# Antibody substitutions against a DUF4097 protein

The antibody Fv studied here covers a surface of strands and adjoining loops, rich in glutamate and aspartate, on a DUF4097 domain-containing protein from Eubacteriales. All structures and binding effects described here come from computation rather than measurement.

Target: MDDGDVKAENVTFTSENTITSTLGDITLGIPEKTLADLSVEAEASEINIPEELGKVMTDEDDEQIVDTENKTQNSLEIKSDDGEITIKAAR

Starting Fv: VH: EVQLLESGGGLVQPGGSLRLSCAASGFTFSSYRMMWVRQAPGKGLEWVSSIYSLGSNSFYADTVKGRFTISRDNSKNTLYLQMNSLRAEDTAVYYCARNGYNGGNYIDYWGQGTLVTVSS VL: QSALTQPASVSGSPGQSITISCTGTNSDIRFYNYVSWYQQHPGKAPKLMIYDVSNRPSGVSNRFSGSKSGNTASLTISGLQAEDEADYYCSSRTFFFTYVFGTGTKVTVL

Numbering is sequential along each chain. Binder residues are marked heavy-chain or light-chain, and each variant is compared with the incumbent, the best design so far.

## Tyrosine in place of light-chain Arg93

What follows when this CDR-L3 position trades its charge for a ring?

Prediction: The variant ranks higher and becomes the incumbent. Arginine forms a salt bridge with target Glu41, whereas tyrosine hydrogen-bonds to it and lies against it, a combination that may suit this site better. Heavy-chain contacts also rearrange, with Tyr52 gaining target Asn17 and Thr18, so the benefit may not be wholly local.

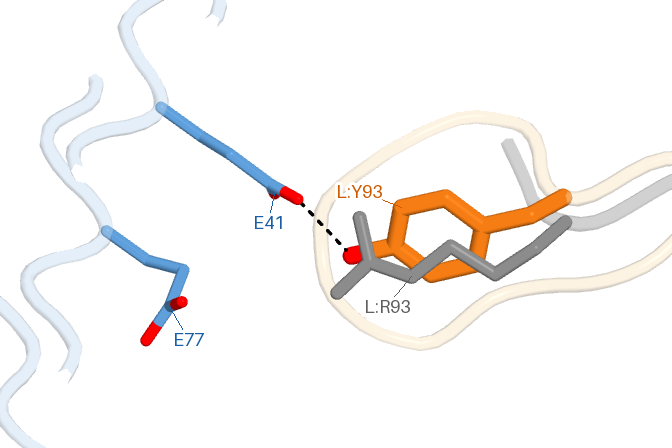
Tyrosine (orange) in place of light-chain Arg93 (gray), with target Glu41 and Glu77 (blue). Here and below, any dashes link polar atoms that lie close in one sampled model; a bond that most other predictions lack is treated as absent in the text.

## Isoleucine in place of light-chain Tyr93

How does a branched hydrocarbon fare at the same position?

Prediction: Computed binding goes down sharply, so tyrosine stays. Both the hydrogen bond and the packing with target Glu41 vanish. Arginine and tyrosine each offer a long reach and a hydrogen-bond donor, which isoleucine lacks and this site probably needs.

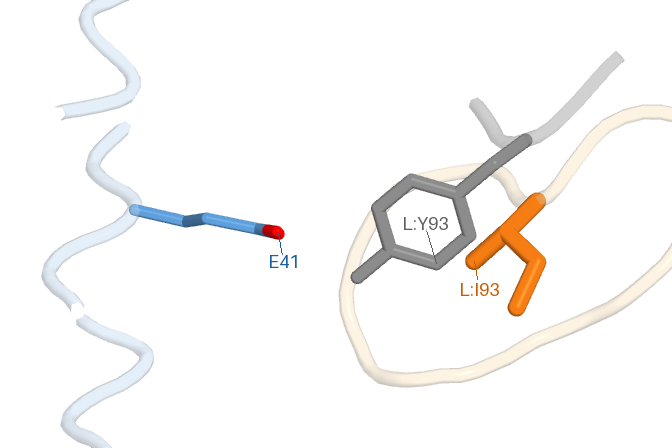
Isoleucine in place of light-chain Tyr93, with target Glu41.

## Threonine in place of heavy-chain Ser53

What does an extra methyl group do here in CDR-H2?

Prediction: The variant ranks about level, and serine stays. Both residues hydrogen-bond to target Glu16 through backbone and hydroxyl. Threonine adds some packing against that glutamate, to no evident advantage.

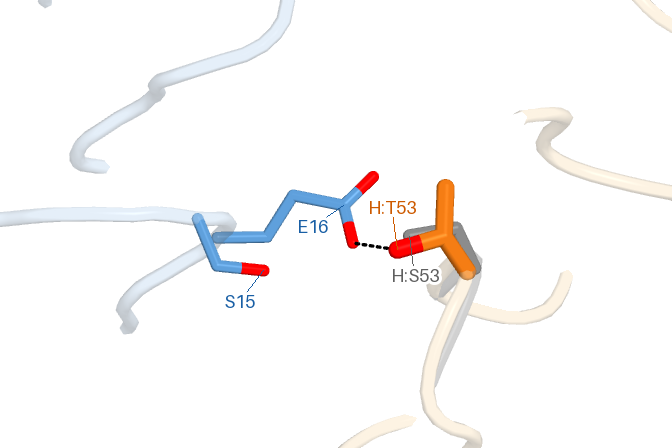
Threonine in place of heavy-chain Ser53, with target Ser15 and Glu16.

## Phenylalanine in place of light-chain Tyr32

What happens when this CDR-L1 ring loses its hydroxyl?

Prediction: The variant is predicted to bind more weakly and is set aside. Tyrosine rests against target Asp67 and Glu69 and hydrogen-bonds to the Asp67 backbone. Phenylalanine loses that bond and contacts target Ile65 and Asp67, suggesting that the hydroxyl helps position the ring.

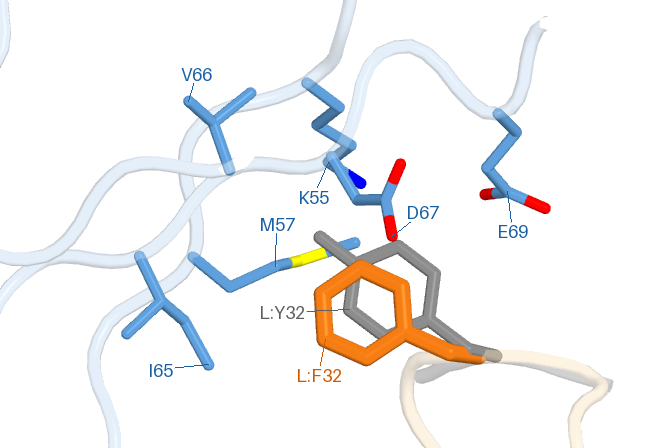
Phenylalanine in place of light-chain Tyr32, with target Ile65, Asp67 and Glu69.

## Leucine in place of heavy-chain Arg33

What is the effect of removing this CDR-H1 charge?

Prediction: Computed binding is essentially unchanged, and arginine stays. Its salt bridge with target Glu16 and hydrogen bond to target Ser75 disappear, as leucine only grazes Glu16. A new hydrogen bond from heavy-chain Asn105 to target Lys71 may compensate, or the salt bridge may be worth little.

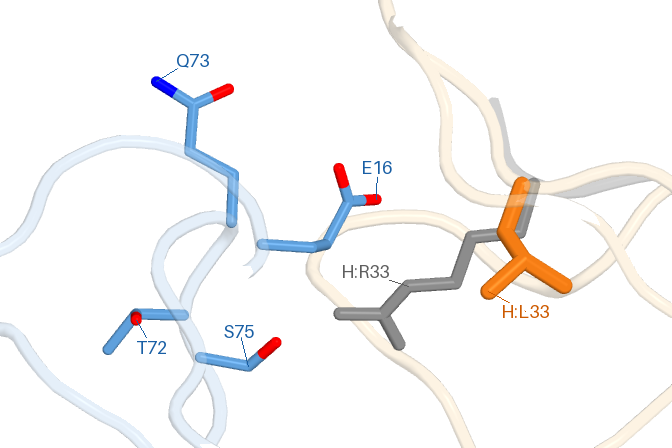
Leucine in place of heavy-chain Arg33, with target Glu16 and Ser75.

## Asparagine in place of heavy-chain Tyr52

How does a small amide compare with this CDR-H2 ring?

Prediction: The modelled interface deteriorates, and tyrosine is kept. Tyrosine lies along target Glu16 and Asn17, hydrogen-bonding to the Asn17 backbone, Thr18 and Glu77. Asparagine retains only the packing against Glu16. Although polar, it is probably too short to reach the other partners.

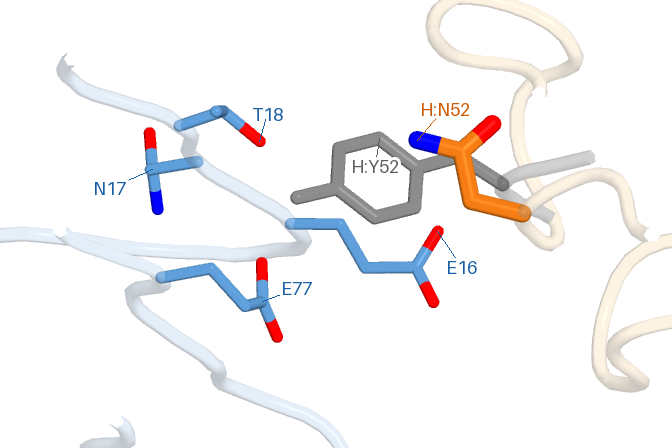
Asparagine in place of heavy-chain Tyr52, with target Glu16, Asn17, Thr18 and Glu77.

## Aspartate in place of heavy-chain Asn57

What comes of turning this CDR-H2 amide into an acid?

Prediction: The variant ranks far lower and is dropped. The hydrogen bond to target Thr18 survives, so local contacts do not explain the result. Repulsion from the acidic surface is a plausible cause. Other contacts also lapse, including the bond from heavy-chain Tyr52 to the target Asn17 backbone.

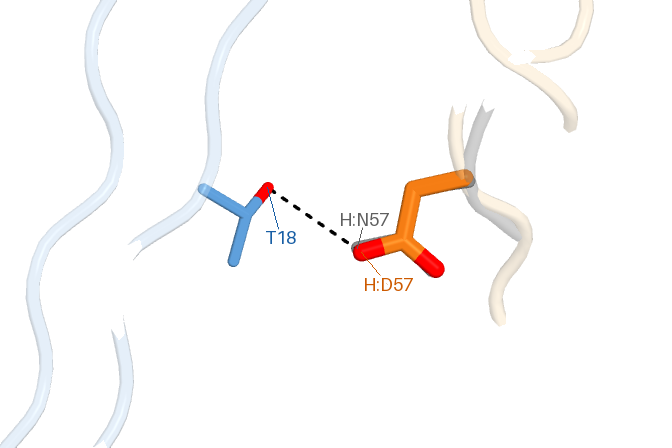
Aspartate in place of heavy-chain Asn57, with target Thr18.

## Glycine in place of light-chain Asp52

What happens without this CDR-L2 side chain?

Prediction: The variant is predicted to bind worse, so aspartate stays. The salt bridge to target Lys71 is lost with nothing to replace it. An acid appears useful where it faces a lysine, although glycine might also loosen the loop.

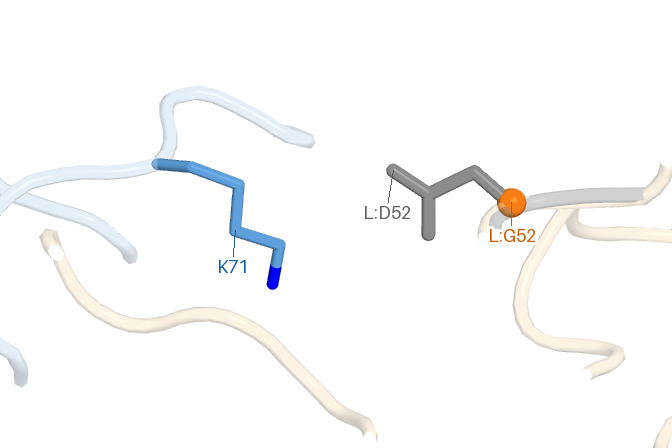
Glycine in place of light-chain Asp52, with target Lys71.

## Leucine in place of heavy-chain Tyr101

How does an aliphatic side chain do at this CDR-H3 position?

Prediction: The ranking hardly moves, and the incumbent stands. Either residue merely brushes target Gln73, which may explain the tolerance. Neighbouring heavy-chain Asn102 loses its contacts with target Lys71 and Thr72 at no apparent cost.

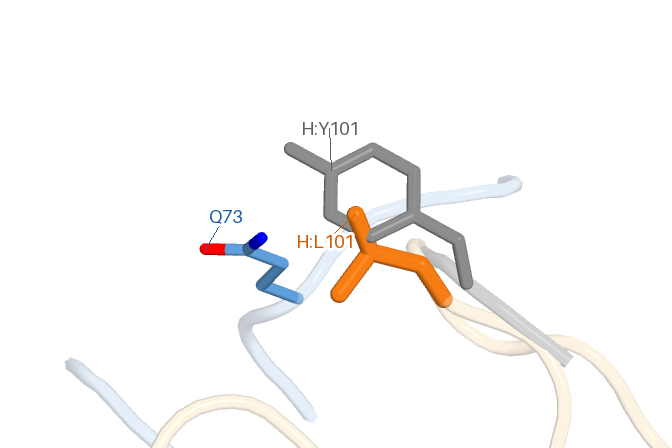
Leucine in place of heavy-chain Tyr101, with target Gln73.

## Methionine in place of light-chain Phe95

What changes when this CDR-L3 ring becomes a flexible chain?

Prediction: Computed binding goes down, and phenylalanine stays. The ring sits against target Glu41, Ile65, Val66 and Asp67, while methionine reaches only Glu41 and Ile65. A broad, flat face seems to cover this patch better.

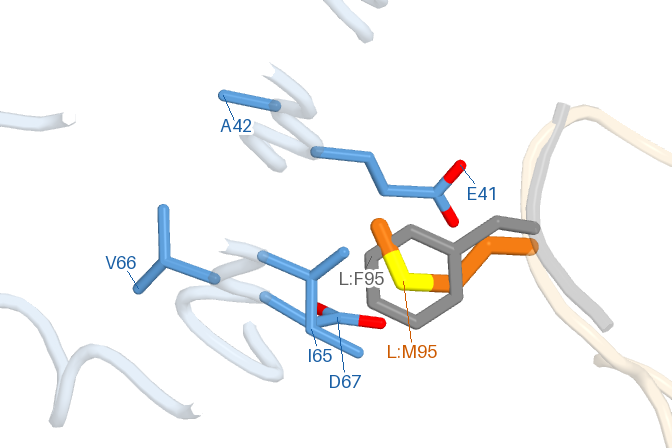
Methionine in place of light-chain Phe95, with target Glu41, Ile65, Val66 and Asp67.

## Tyrosine in place of light-chain Phe95

What does adding a hydroxyl to that ring do?

Prediction: The variant is predicted to bind much more weakly and is discarded. Of phenylalanine's partners, only target Ile65 remains, and light-chain Phe96 loses its packing against target Glu41. The hydroxyl finds no hydrogen bond with the target and may push the ring out of a snug site.

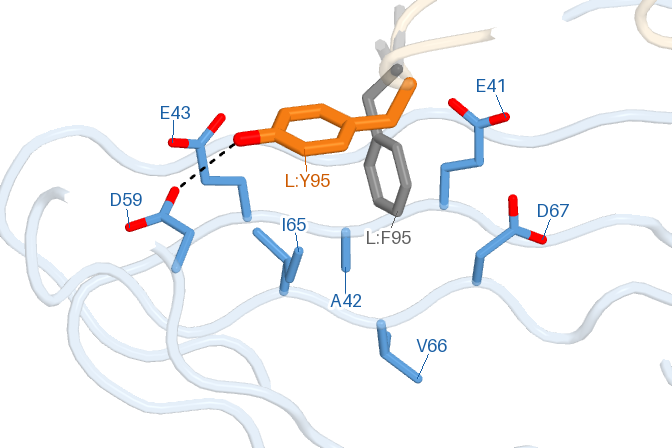
Tyrosine in place of light-chain Phe95, with target Glu41, Ile65, Val66 and Asp67.

## Leucine in place of heavy-chain Phe59

How does a smaller hydrophobic residue fare here in CDR-H2?

Prediction: The variant ranks far lower, and its placement on the target is uncertain. Phenylalanine stays. It makes only glancing contact with target Thr18 in the incumbent, too little to explain the drop. The ring might instead support neighbouring binder loops.

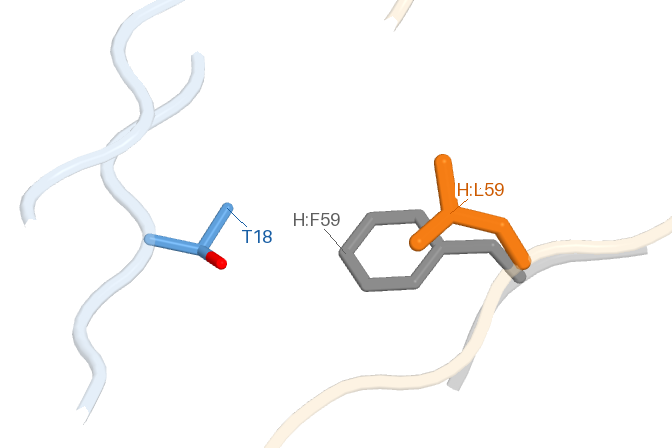
Leucine in place of heavy-chain Phe59, laid onto the incumbent's pose, with target Thr18.

## Asparagine in place of heavy-chain Ser31

What does an amide bring to this CDR-H1 position?

Prediction: Computed binding stays about the same, and serine is retained. Serine scarcely meets target Gln73, while asparagine hydrogen-bonds to it through its own backbone. The new side chain itself appears to add little.

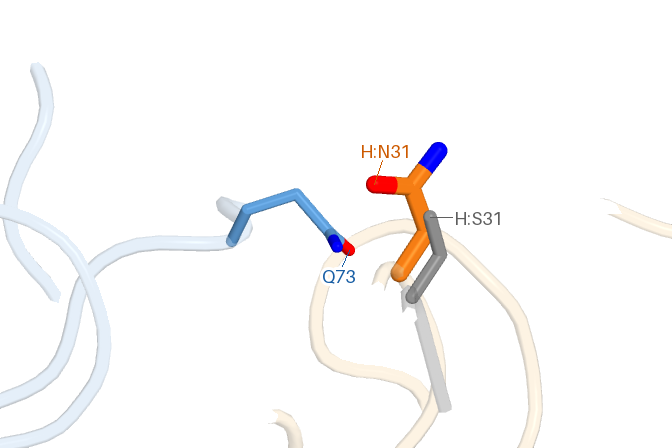
Asparagine in place of heavy-chain Ser31, with target Gln73.

## Aspartate in place of light-chain Tyr32

What follows when a short acid replaces this CDR-L1 ring?

Prediction: The modelled interface deteriorates badly, so tyrosine stays. Aspartate keeps no lasting contact with the target, and light-chain Thr25, Asn26 and Ser27 lose contacts with target Glu60. Phenylalanine at least preserves a ring here. Aspartate removes it and probably adds repulsion from target Asp67 and Glu69.

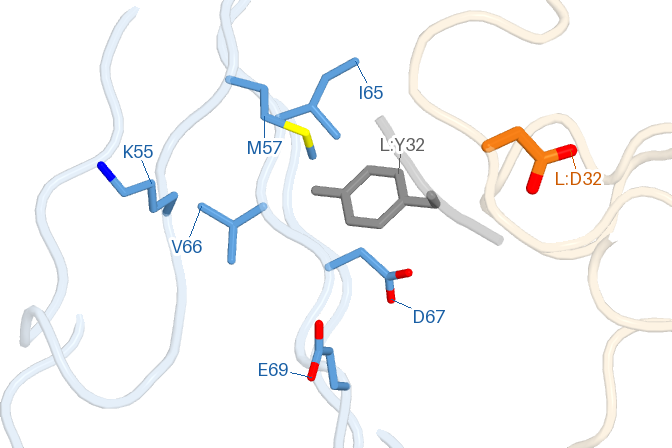
Aspartate in place of light-chain Tyr32, with target Asp67 and Glu69.

## Arginine in place of light-chain Ser27

What does a long, positive side chain do here in CDR-L1?

Prediction: The variant is predicted to bind more tightly and becomes the incumbent, retaining light-chain Tyr93. Serine hydrogen-bonds to target Glu60. Arginine gives that up to form salt bridges with target Glu43 and Asp59 and to lie against Asp59 and Ile65. Its length and charge seem well matched to this acidic cluster, while light-chain Asn26 continues to hold Glu60.

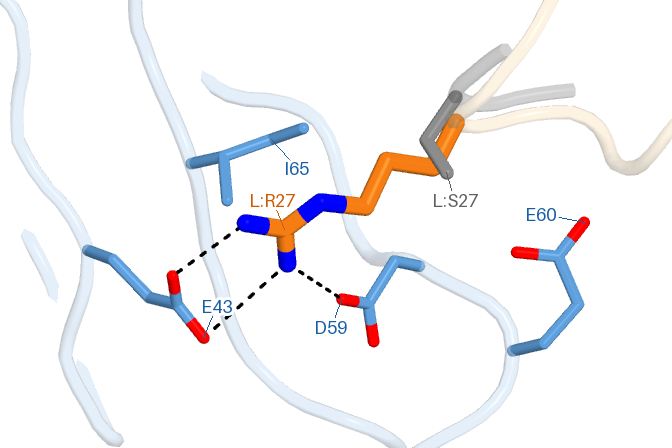
Arginine in place of light-chain Ser27, with target Glu43, Asp59, Glu60 and Ile65.

## Tryptophan in place of heavy-chain Tyr52

How does a larger ring fare at this CDR-H2 position?

Prediction: Computed binding falls steeply, and tyrosine is kept. Tryptophan covers target Glu16, Asn17 and Thr18 but makes none of tyrosine's hydrogen bonds, and heavy-chain Asn57 loses its bond to Thr18. Together with asparagine's result, this suggests a need for a precisely placed hydroxyl.

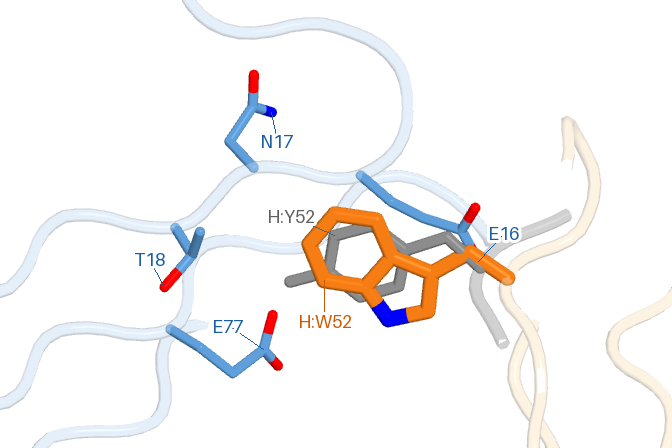
Tryptophan in place of heavy-chain Tyr52, with target Glu16, Asn17, Thr18 and Glu77.

## Arginine in place of light-chain Phe31

What happens with another positive charge in CDR-L1?

Prediction: The variant ranks lower, and phenylalanine stays. The ring lies across target Met57, Thr58 and Asp59. Arginine keeps only Met57 of these, adding a salt bridge to target Glu69 and a hydrogen bond to the target Lys55 backbone. Those links apparently fail to repay the lost packing, which includes that of light-chain Phe95 against target Val66.

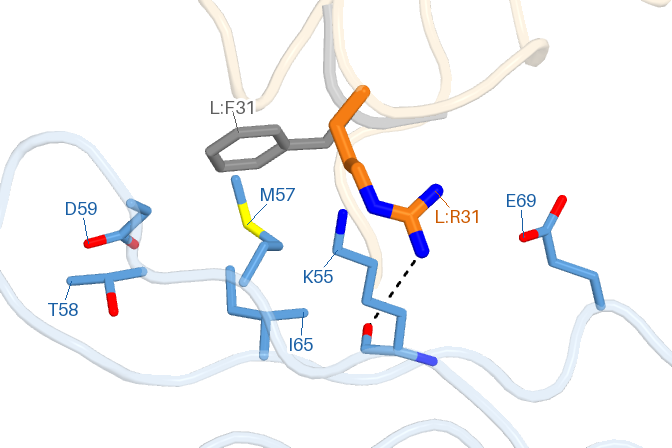
Arginine in place of light-chain Phe31, with target Lys55, Met57, Thr58, Asp59 and Glu69.

## What this target wants from a binder

The best design carries tyrosine in place of light-chain Arg93 and arginine in place of light-chain Ser27. It is predicted to bind far better than the starting Fv, with a confidently modelled interface.

Final Fv: VH: EVQLLESGGGLVQPGGSLRLSCAASGFTFSSYRMMWVRQAPGKGLEWVSSIYSLGSNSFYADTVKGRFTISRDNSKNTLYLQMNSLRAEDTAVYYCARNGYNGGNYIDYWGQGTLVTVSS VL: QSALTQPASVSGSPGQSITISCTGTNRDIRFYNYVSWYQQHPGKAPKLMIYDVSNRPSGVSNRFSGSKSGNTASLTISGLQAEDEADYYCSSYTFFFTYVFGTGTKVTVL

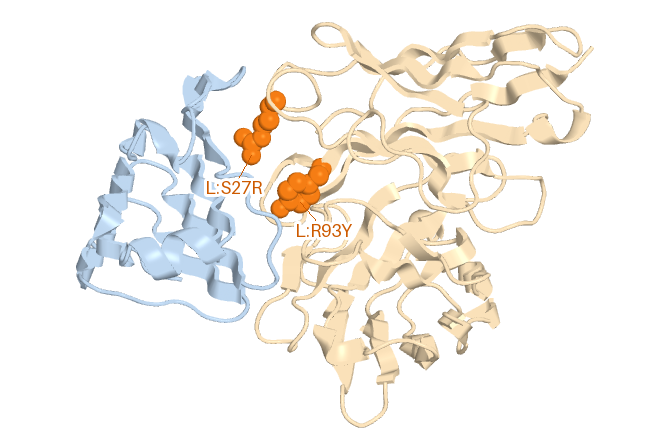
The final complex, with the target pale blue, the binder pale orange and the substituted side chains as orange spheres.

The predictions favor tyrosine where a ring can both pack and hydrogen-bond: light-chain 93 at target Glu41, light-chain 32 at target Asp67, and heavy-chain 52 at target Asn17, Thr18 and Glu77. They favor phenylalanine at light-chain 95 over target Ile65 and Val66, at light-chain 31 over target Met57, and, for less clear reasons, at heavy-chain 59.

Charge appears to help when well placed, as with light-chain Arg27 between target Glu43 and Asp59, or light-chain Asp52, whose removal costs a salt bridge to target Lys71. Heavy-chain 31, 33, 53 and 101 each tolerate the substitution tried.

The predictions argue against acids at heavy-chain 57 and light-chain 32, a hydroxyl on light-chain Phe95, and side chains that give up the tyrosines' hydrogen bonds. Even on this acidic surface, they do not favor trading a well-seated ring for a salt bridge.